Q: What surface of the target does the binder cover?

A: The target is a Band 7 domain-containing protein from Eumetazoa. The binder, a helical miniprotein of 77 residues, lies across a patch of helices and the adjoining loops and strands, where nonpolar side chains mix with polar and charged ones. All the structures and binding effects here come from evaluating computer-modelled interfaces, not from measurement.

Q: Here is the target sequence: MVHKRHHVVHFRKGGFNTIINVVPQQEAWVVERMGRFHKVLEPGVAILIPFVDNIQYIHTLKEMTIEIPQQEAITLDNVQLDLDAVLYVRVVDPYKASYGVQDPEFAISQLAMTVMRAEVGKLMLDNVFRERANLNLAIVEGIKEASDPWGIACLRYEIRTMNMP

And here is the starting binder: SNKELVELLQAAVNNPDDAALDAFEKYDSEELKDYLKYLEKQAKRIFKDIGDDELREALLEDFEAQAKVLERVLERQ

Predicted starting complex, target first:
């Protein structure tokens, strides 16, 4: 089976507990003890109990991208646009990213599509093209607050293509 | 995977004519039913965490529009 989620940091299964574990820079390891959340390991050396401690999730703390599917949006002056985009994200709370929402890529993608449609609907067509940078900022600002419970910071949103049908 | 289905849904929600609904012919009824269940499950989890009423309403409208398209496609099959 081939995974199509290489742009999302989550591994479906955790790492191997070598008792003396070295956590790399830019990673956070979520440990469960006897099946319950125990702690998040930061970079450095960690000693874990064999057979009892499991490394359940490993998150990269590096910036990642989520491709936002093409969708139609309608401007304030009723012009239809086809847009796709890239959203740049980073895990900032490994606990929430592990246990909060089941499919964070899906959740963030749906959120981004809804916010983009709403923000484009506030602008005349000329302003969408003239104020592209401000539009991108407004979209990411609309997403940031809603994604906080999921432990993922939305850093920037960039429209890739913008076409009139 | 789900990206193509999402793009077809986004195209269909604004203009659900016969051509837009026919684009779903490549998916069988079980695939579409499974996705509808997945959509409803994810919507419940997402709505729990959205505090902004306006955003929540807009998301609800978008999820409902997607669900209606899927229901119409399933009725044609």
């Amino acid at each position: 089976m081939v995974h199509k989620r290489h742009h999302v940091v989550h591994f479906r299964k955790g790492g191997f507990n070598t008792i003396i574990n070295v956590v790399p820079q830019q990673e956070a390891w979520v440990v469960e003890r006897m099946g319950r959340f125990h702690k998040v390991l930061e970079p450095g050396v960690a000693i874990l109990i064999p057979f009892v401690d499991n490394i359940q999730y490993i998150h990269t703390l590096k910036e990642m991208t989520i491709e936002i599917p093409q969708q139609e949006a309608i401007t304030l002056d009723n012009v239809q646009l086809d847009l796709d985009a890239v959203l740049y994200v980073r895990v900032v709370d490994p606990y929430k990213a592990s246990y909060g929402v089941q499919d964070p890529e899906f959740a963030i993608s749906q959120l981004a599509m809804t916010v983009m449609r709403a923000e484009v609907g506030k602008l005349m067509l000329d302003n969408v093209f003239r104020e592209r940078a401000n539009l991108n900022l407004a979209i990411v600002e609309g997403i940031k607050e809603a994604s906080d419970p999921w432990g993922i910071a939305c850093l920037r949103y960039e429209i890739r293509t913008m076409n009139m049908p | 995977s789900n990206k193509e289905l999402v793009e077809l849904l986004q195209a269909a929600v604004n203009n659900p004519d016969d051509a837009a609904l026919d684009a779903f012919e490549k998916y069988d009824s079980e695939e579409l039913k499974d996705y509808l269940k997945y959509l409803e499950k994810q919507a419940k989890r997402i709505f729990k965490d959205i505090g902004d009423d306006e955003l929540r309403e807009a998301l609800l409208e978008d999820f409902e529009a997607q669900a209606k398209v899927l229901e119409r496609v399933l009725e044609r099959q």

What does the substitution Y38W do, in the binder's third helix?

A: This mutant comes out far behind the start in the prediction. Y38 hydrogen-bonds to the target's D103 and rests against its F106. Tryptophan still reaches F106 but loses the hydrogen bond, and the binder's Q10 loses contact with the target's Q71. The larger ring, lacking a hydroxyl, seems poorly suited to a spot with both an acidic and an aromatic neighbour. The start remains the working design, the best so far, on which each mutant is built and against which it is judged.

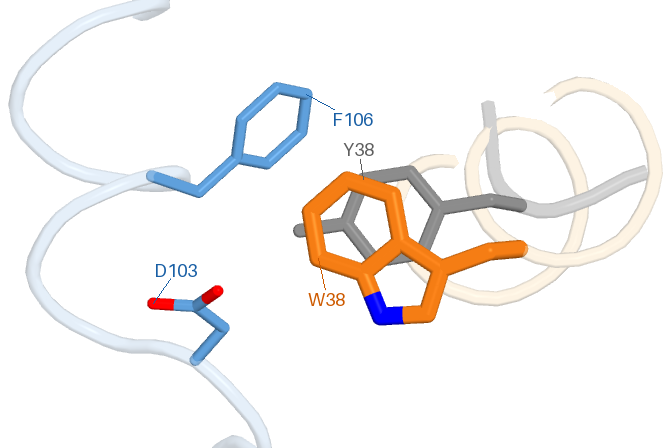
Y38W beside the target's D103 and F106, with the old side chain in gray, the new one in orange and target residues in blue. The close-ups each come from a single predicted structure, whose polar contacts are dashed; the text goes by what most predictions agree on, which may be fewer bonds.

Q: What about D49T, further along that helix?

A: Predicted binding is greatly reduced. D49 sits against the target's P149 and W150 and hydrogen-bonds to W150. With threonine, the model cannot place the binder reliably, so there are no new contacts to compare and the cause is uncertain.

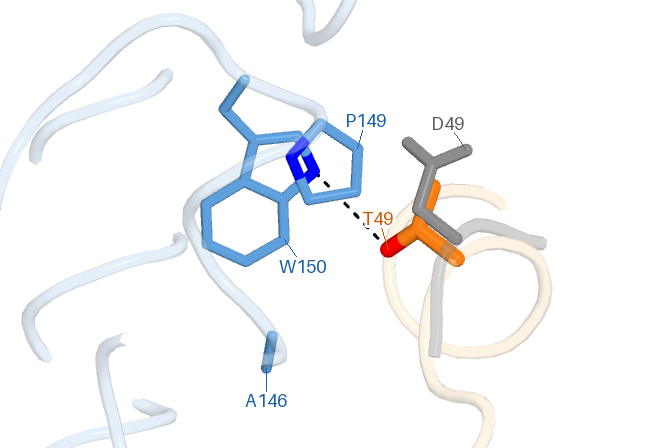
D49T with the target's A146, P149 and W150.

Q: How does Q10V fare, in the first helix?

A: The modelled interaction gets weaker. Q10 lies against the target's Q71 and M113 and hydrogen-bonds to its R117. Valine still touches the first two, but its side chain cannot hydrogen-bond, and the binder's V6 also slips off the target's P69. The longer, polar glutamine probably fits this mixed surface better.

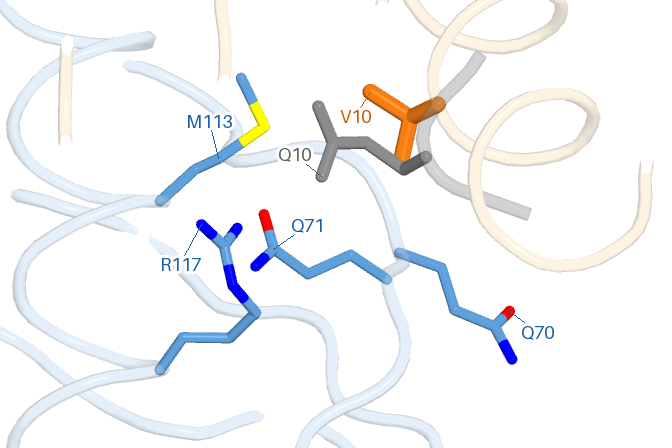
Q10V among the target's Q70, Q71, M113 and R117.

Q: And A11I together with D62Q?

A: The pair falls far behind in the prediction. A11, in the first helix, only grazes the target's E72. D62, in the fourth, forms a salt bridge with the target's R117 and a hydrogen bond with its T114. The mutant has no dependable modelled position. Glutamine removes the charge that pairs with R117, and isoleucine adds bulk, but their effects cannot be separated.

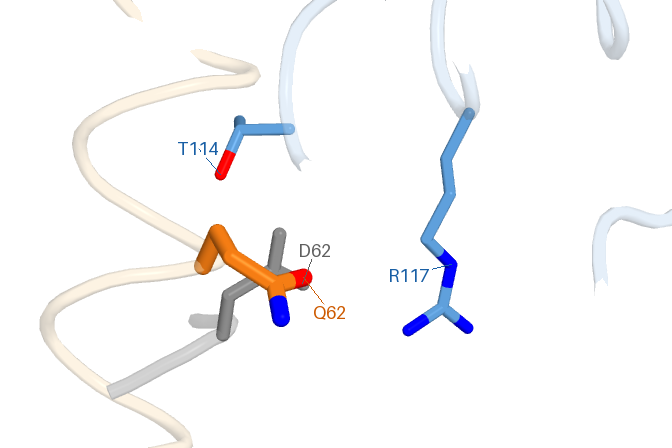
D62Q with the target's T114 and R117.

Q: What happens with Y38K?

A: Predicted binding is reduced, though less than with tryptophan. Lysine replaces the hydrogen bond to the target's D103 with a salt bridge and still touches F106. Elsewhere, the binder's Y35 and L55 gain contact with the target's F106 and V115, respectively, while its D49 loses P149 and its F63 loses F106. Keeping a polar link to D103 may limit the damage, but tyrosine, offering both a ring and a hydroxyl, appears the best fit of the three.

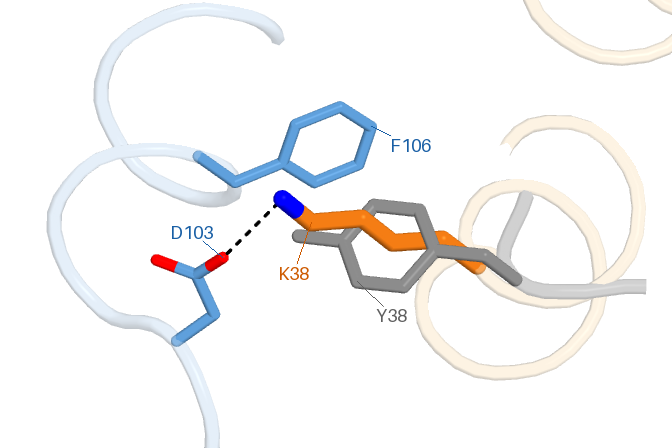
Y38K with the target's D103 and F106.

Q: And D49N?

A: It comes out behind in the prediction. Asparagine stays against the target's P149 but loses both the packing and the hydrogen bond with W150. The amide is about the size of aspartate's carboxylate but is a weaker hydrogen-bond acceptor, and losing hold of W150 plausibly accounts for the drop.

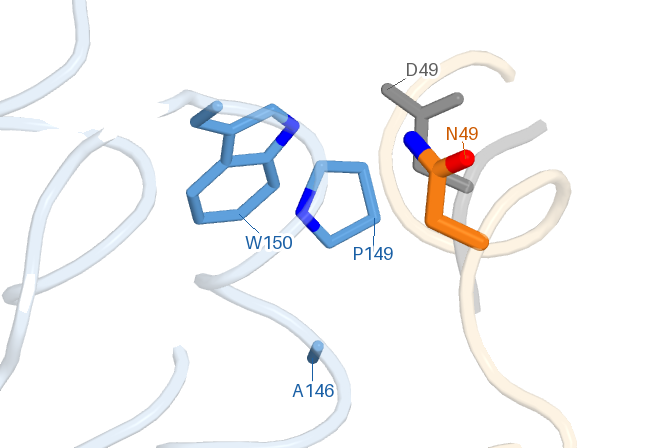
D49N near the target's A146, P149 and W150.

Q: What do A11F and F63S do together?

A: The modelled interaction gets much weaker. F63, in the fourth helix, lies against the target's F106 and Q110, while A11 is at the margin near its E72. No trustworthy arrangement emerges for the mutant. Serine cannot fill the space of an aromatic ring, and phenylalanine may crowd position 11, so either could be responsible.

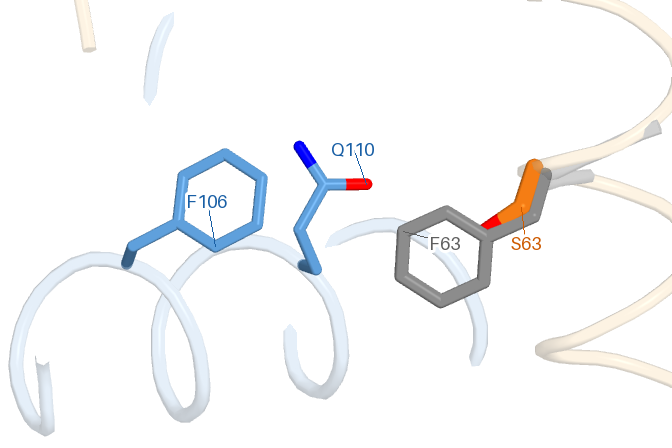
F63S with the target's F106 and Q110, the mutant overlaid on the earlier design's pose.

Q: What about L60R, also in the fourth helix?

A: Predicted binding is improved, and this mutant becomes the working design. Neither leucine nor arginine makes a lasting contact with the target here. The difference is far off, where the binder's E7 now touches the target's Q70. The effect may be indirect, through how the helices sit together, but the contacts do not explain it.

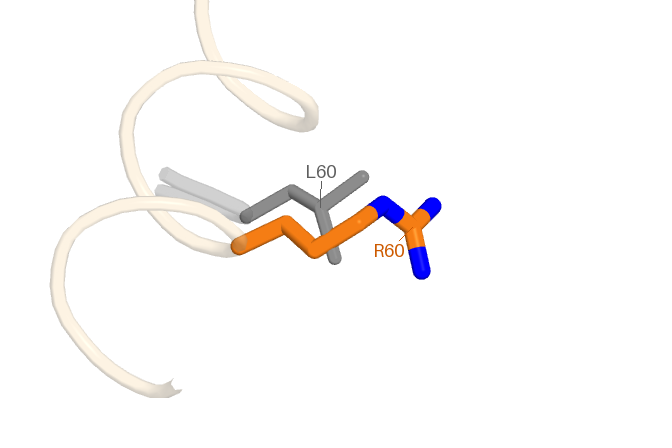
L60R, with no target residue near enough to be drawn.

Q: How does K3M fare, near the start of the first helix?

A: Predicted binding is essentially unchanged. K3 makes a salt bridge with the target's E67 but also sits near its like-charged R160. Methionine gives up both the attraction and the repulsion and lies against E67 and P69, while the binder's R45 gains contact with the target's Q102. These effects may roughly cancel. The working design keeps K3.

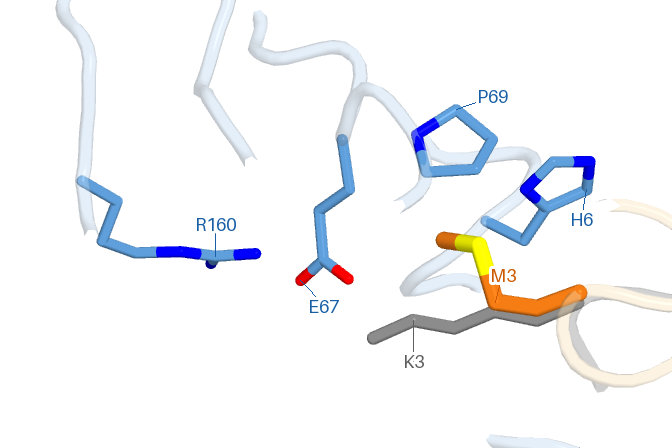
K3M with the target's H6, E67, P69 and R160.

Q: And R45Q combined with L59M?

A: This mutant comes out ahead in the prediction. R45, in the third helix, touches the target's V101. Glutamine keeps that contact and adds a hydrogen bond to the backbone of the target's Q102. L59, in the fourth helix, rests on the target's L111 and T114, and the longer, more flexible methionine reaches Q110 as well. Both changes look useful, though neither can be credited alone. They join L60R in the working design.

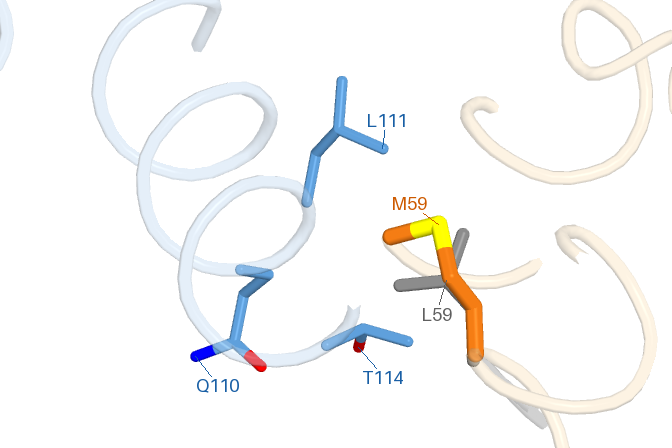
L59M against the target's Q110, L111 and T114.

Q: What does K3M do on this background?

A: The modelled interaction holds about level. Methionine again exchanges the salt bridge with the target's E67, and the nearness to its R160, for packing against E67 and P69. The charge pair seems to bring little net benefit, but nothing is gained by replacing it, so K3 stays.

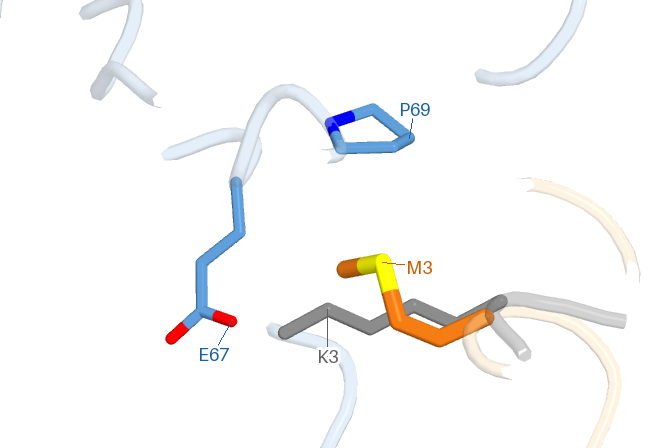
K3M beside the target's E67 and P69.

Q: And K3M together with D49T?

A: The pair comes out about even in the prediction and is not carried forward. M3 touches the target's E67 and P69 as before. T49 keeps aspartate's contacts with the target's P149 and W150, including the hydrogen bond to W150. The binder's N14 loses a hydrogen bond to the backbone of the target's E72, and its Q45 loses contact with the target's V101.

D49T was very costly in the starting design, so its effect depends on the rest of the binder, though which substitution makes it tolerable is unclear. The results at position 49 suggest that keeping the link to W150 matters more than having a negative charge.

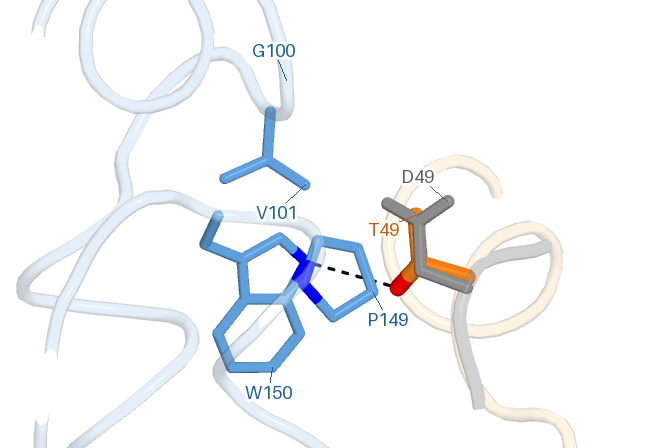
D49T with the target's G100, V101, P149 and W150.

Q: What about N14S, in the loop after the first helix?

A: There is no appreciable change in predicted binding. N14 hydrogen-bonds to the backbone of the target's E72, and the smaller serine also touches and hydrogen-bonds to that residue. The binder's K41 gains a hydrogen bond to the target's Q102. One small polar side chain seems to serve as well as another, and N14 stays.

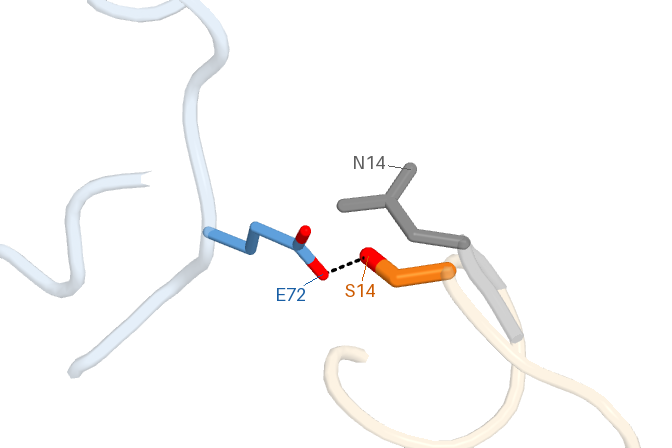
N14S next to the target's E72.

Q: How does E4D fare, in the first helix?

A: Predicted binding stays about the same, and E4 is retained. Neither side chain touches the target consistently, and the charge is preserved. The binder's N14 loses its hydrogen bond to the backbone of the target's E72 at no evident cost.

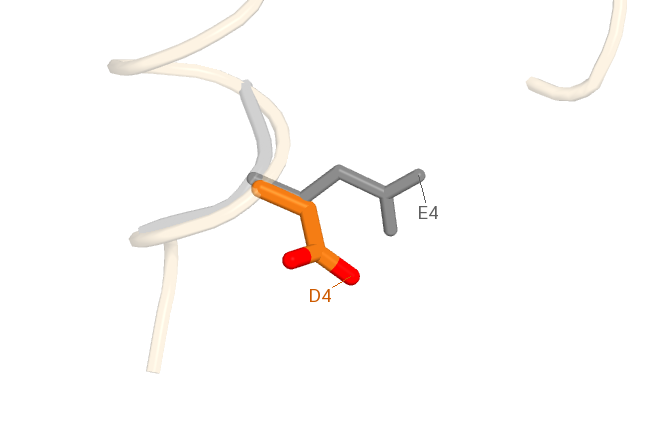
E4D, with no target residue close enough to show.

Q: And N2T with Y35H?

A: The modelled interaction gets weaker, so neither is kept. Position 2, in the first helix, stays clear of the target with either residue. Y35, in the third, just brushes the target's F106, and histidine makes no regular contact. The binder's E7 loses its hydrogen bond to the backbone of the target's Q70, while its K41 and I50 gain contacts with the target's Q102 and A146, respectively. These mixed shifts do not clearly explain the drop or show which substitution causes it.

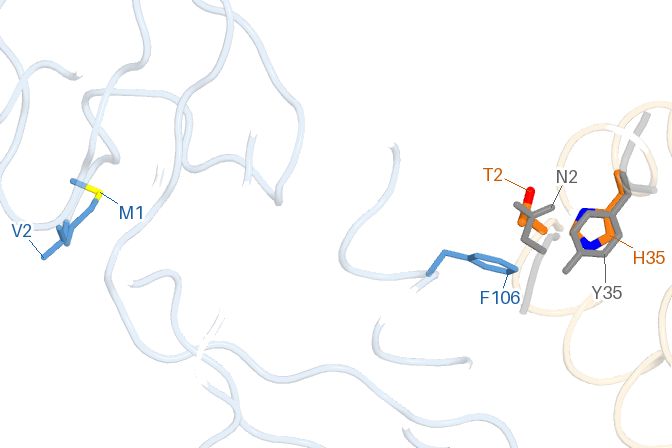
N2T and Y35H, with the target's M1, V2 and F106.

Q: What happens when K3M and E4D are combined?

A: The mutant is roughly level with the working design in the prediction and does not replace it. The salt bridge to the target's E67 goes, M3 touches only its P69, and D4 stays away from the interface. This agrees with the neutral result of each substitution alone.

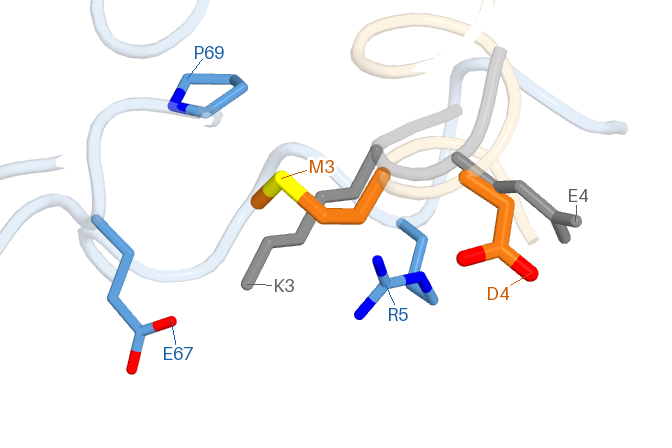
K3M and E4D, with the target's R5, E67 and P69.

Q: What about K41E, in the third helix?

A: Predicted binding hardly moves, and K41 stays. In the working design the lysine only skims the target's Q102, and glutamate makes no persistent contact. The binder's N14 again loses its hydrogen bond to the target's E72. Position 41 is probably too peripheral for even a charge reversal to matter.

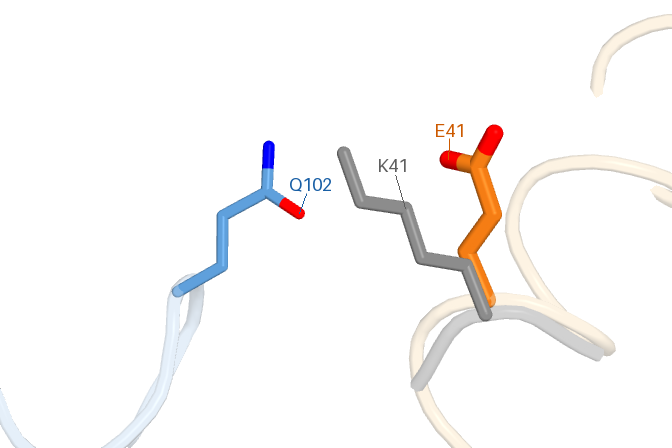
K41E near the target's Q102.

Q: And N14H?

A: The modelled interaction is about as strong as before, so the working design stands. Histidine gives up the hydrogen bond to the backbone of the target's E72 and only grazes its R117, while the binder's K41 gains a hydrogen bond to the target's Q102. Like the other mutants that shed the E72 bond, this suggests it is dispensable.

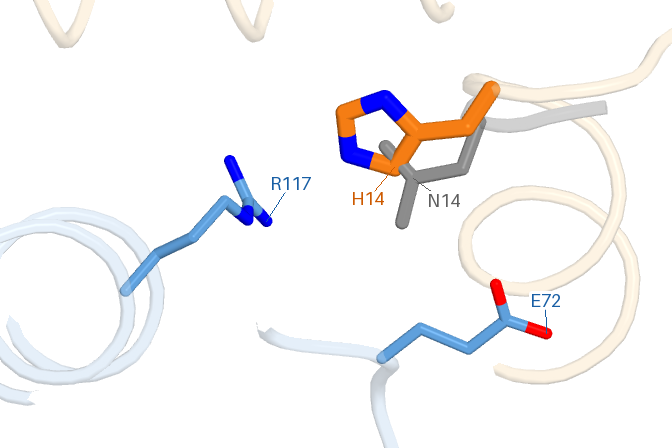
N14H with the target's E72 and R117.

Q: Which design is best overall?

A: The one carrying R45Q, L59M and L60R. It comes out far ahead of the start in the prediction, and its interface is modelled with confidence.

Its sequence is: SNKELVELLQAAVNNPDDAALDAFEKYDSEELKDYLKYLEKQAKQIFKDIGDDELREAMREDFEAQAKVLERVLERQ

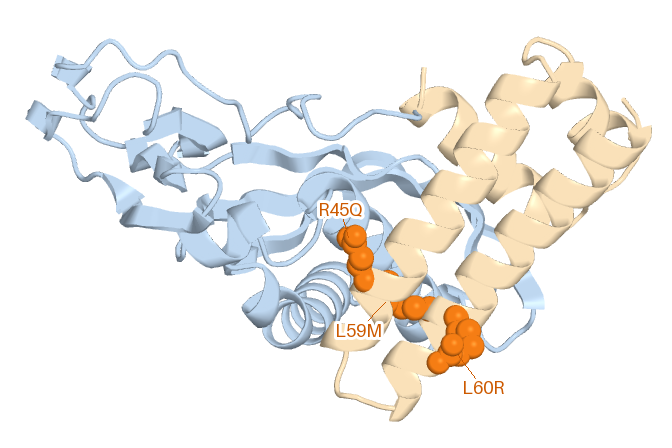
The final complex, with the target in pale blue, the binder in pale orange and the side chains that differ from the start as orange spheres.

Q: What does this target want from a binder?

A: The predictions favor nonpolar cover for its helical patch, with well-placed polar partners alongside. The binder's Y38, L39 and F63 gather around the target's F106; its I46 and I50 meet the target's W150; and its L55 and M59 cover the target's L111. Most of these roles rest on modelled contacts rather than single substitutions.

Among the binder's polar positions, the predictions favor tyrosine at 38, serving the target's D103 and F106 together, glutamine over valine at 10, and a side chain at 49 that hydrogen-bonds to the target's W150, most dependably aspartate. An acid at 62 suits the target's R117, though that substitution comes only in a pair. Glutamine at 45 and methionine at 59 are favored together, and arginine at 60 helps without touching the target.

Binder positions 3, 4, 14 and 41 tolerate the substitutions tried. The predictions argue against tryptophan or lysine at 38, asparagine at 49, the N2T and Y35H pair, and enlarging A11 while removing either the charge of D62 or the ring of F63.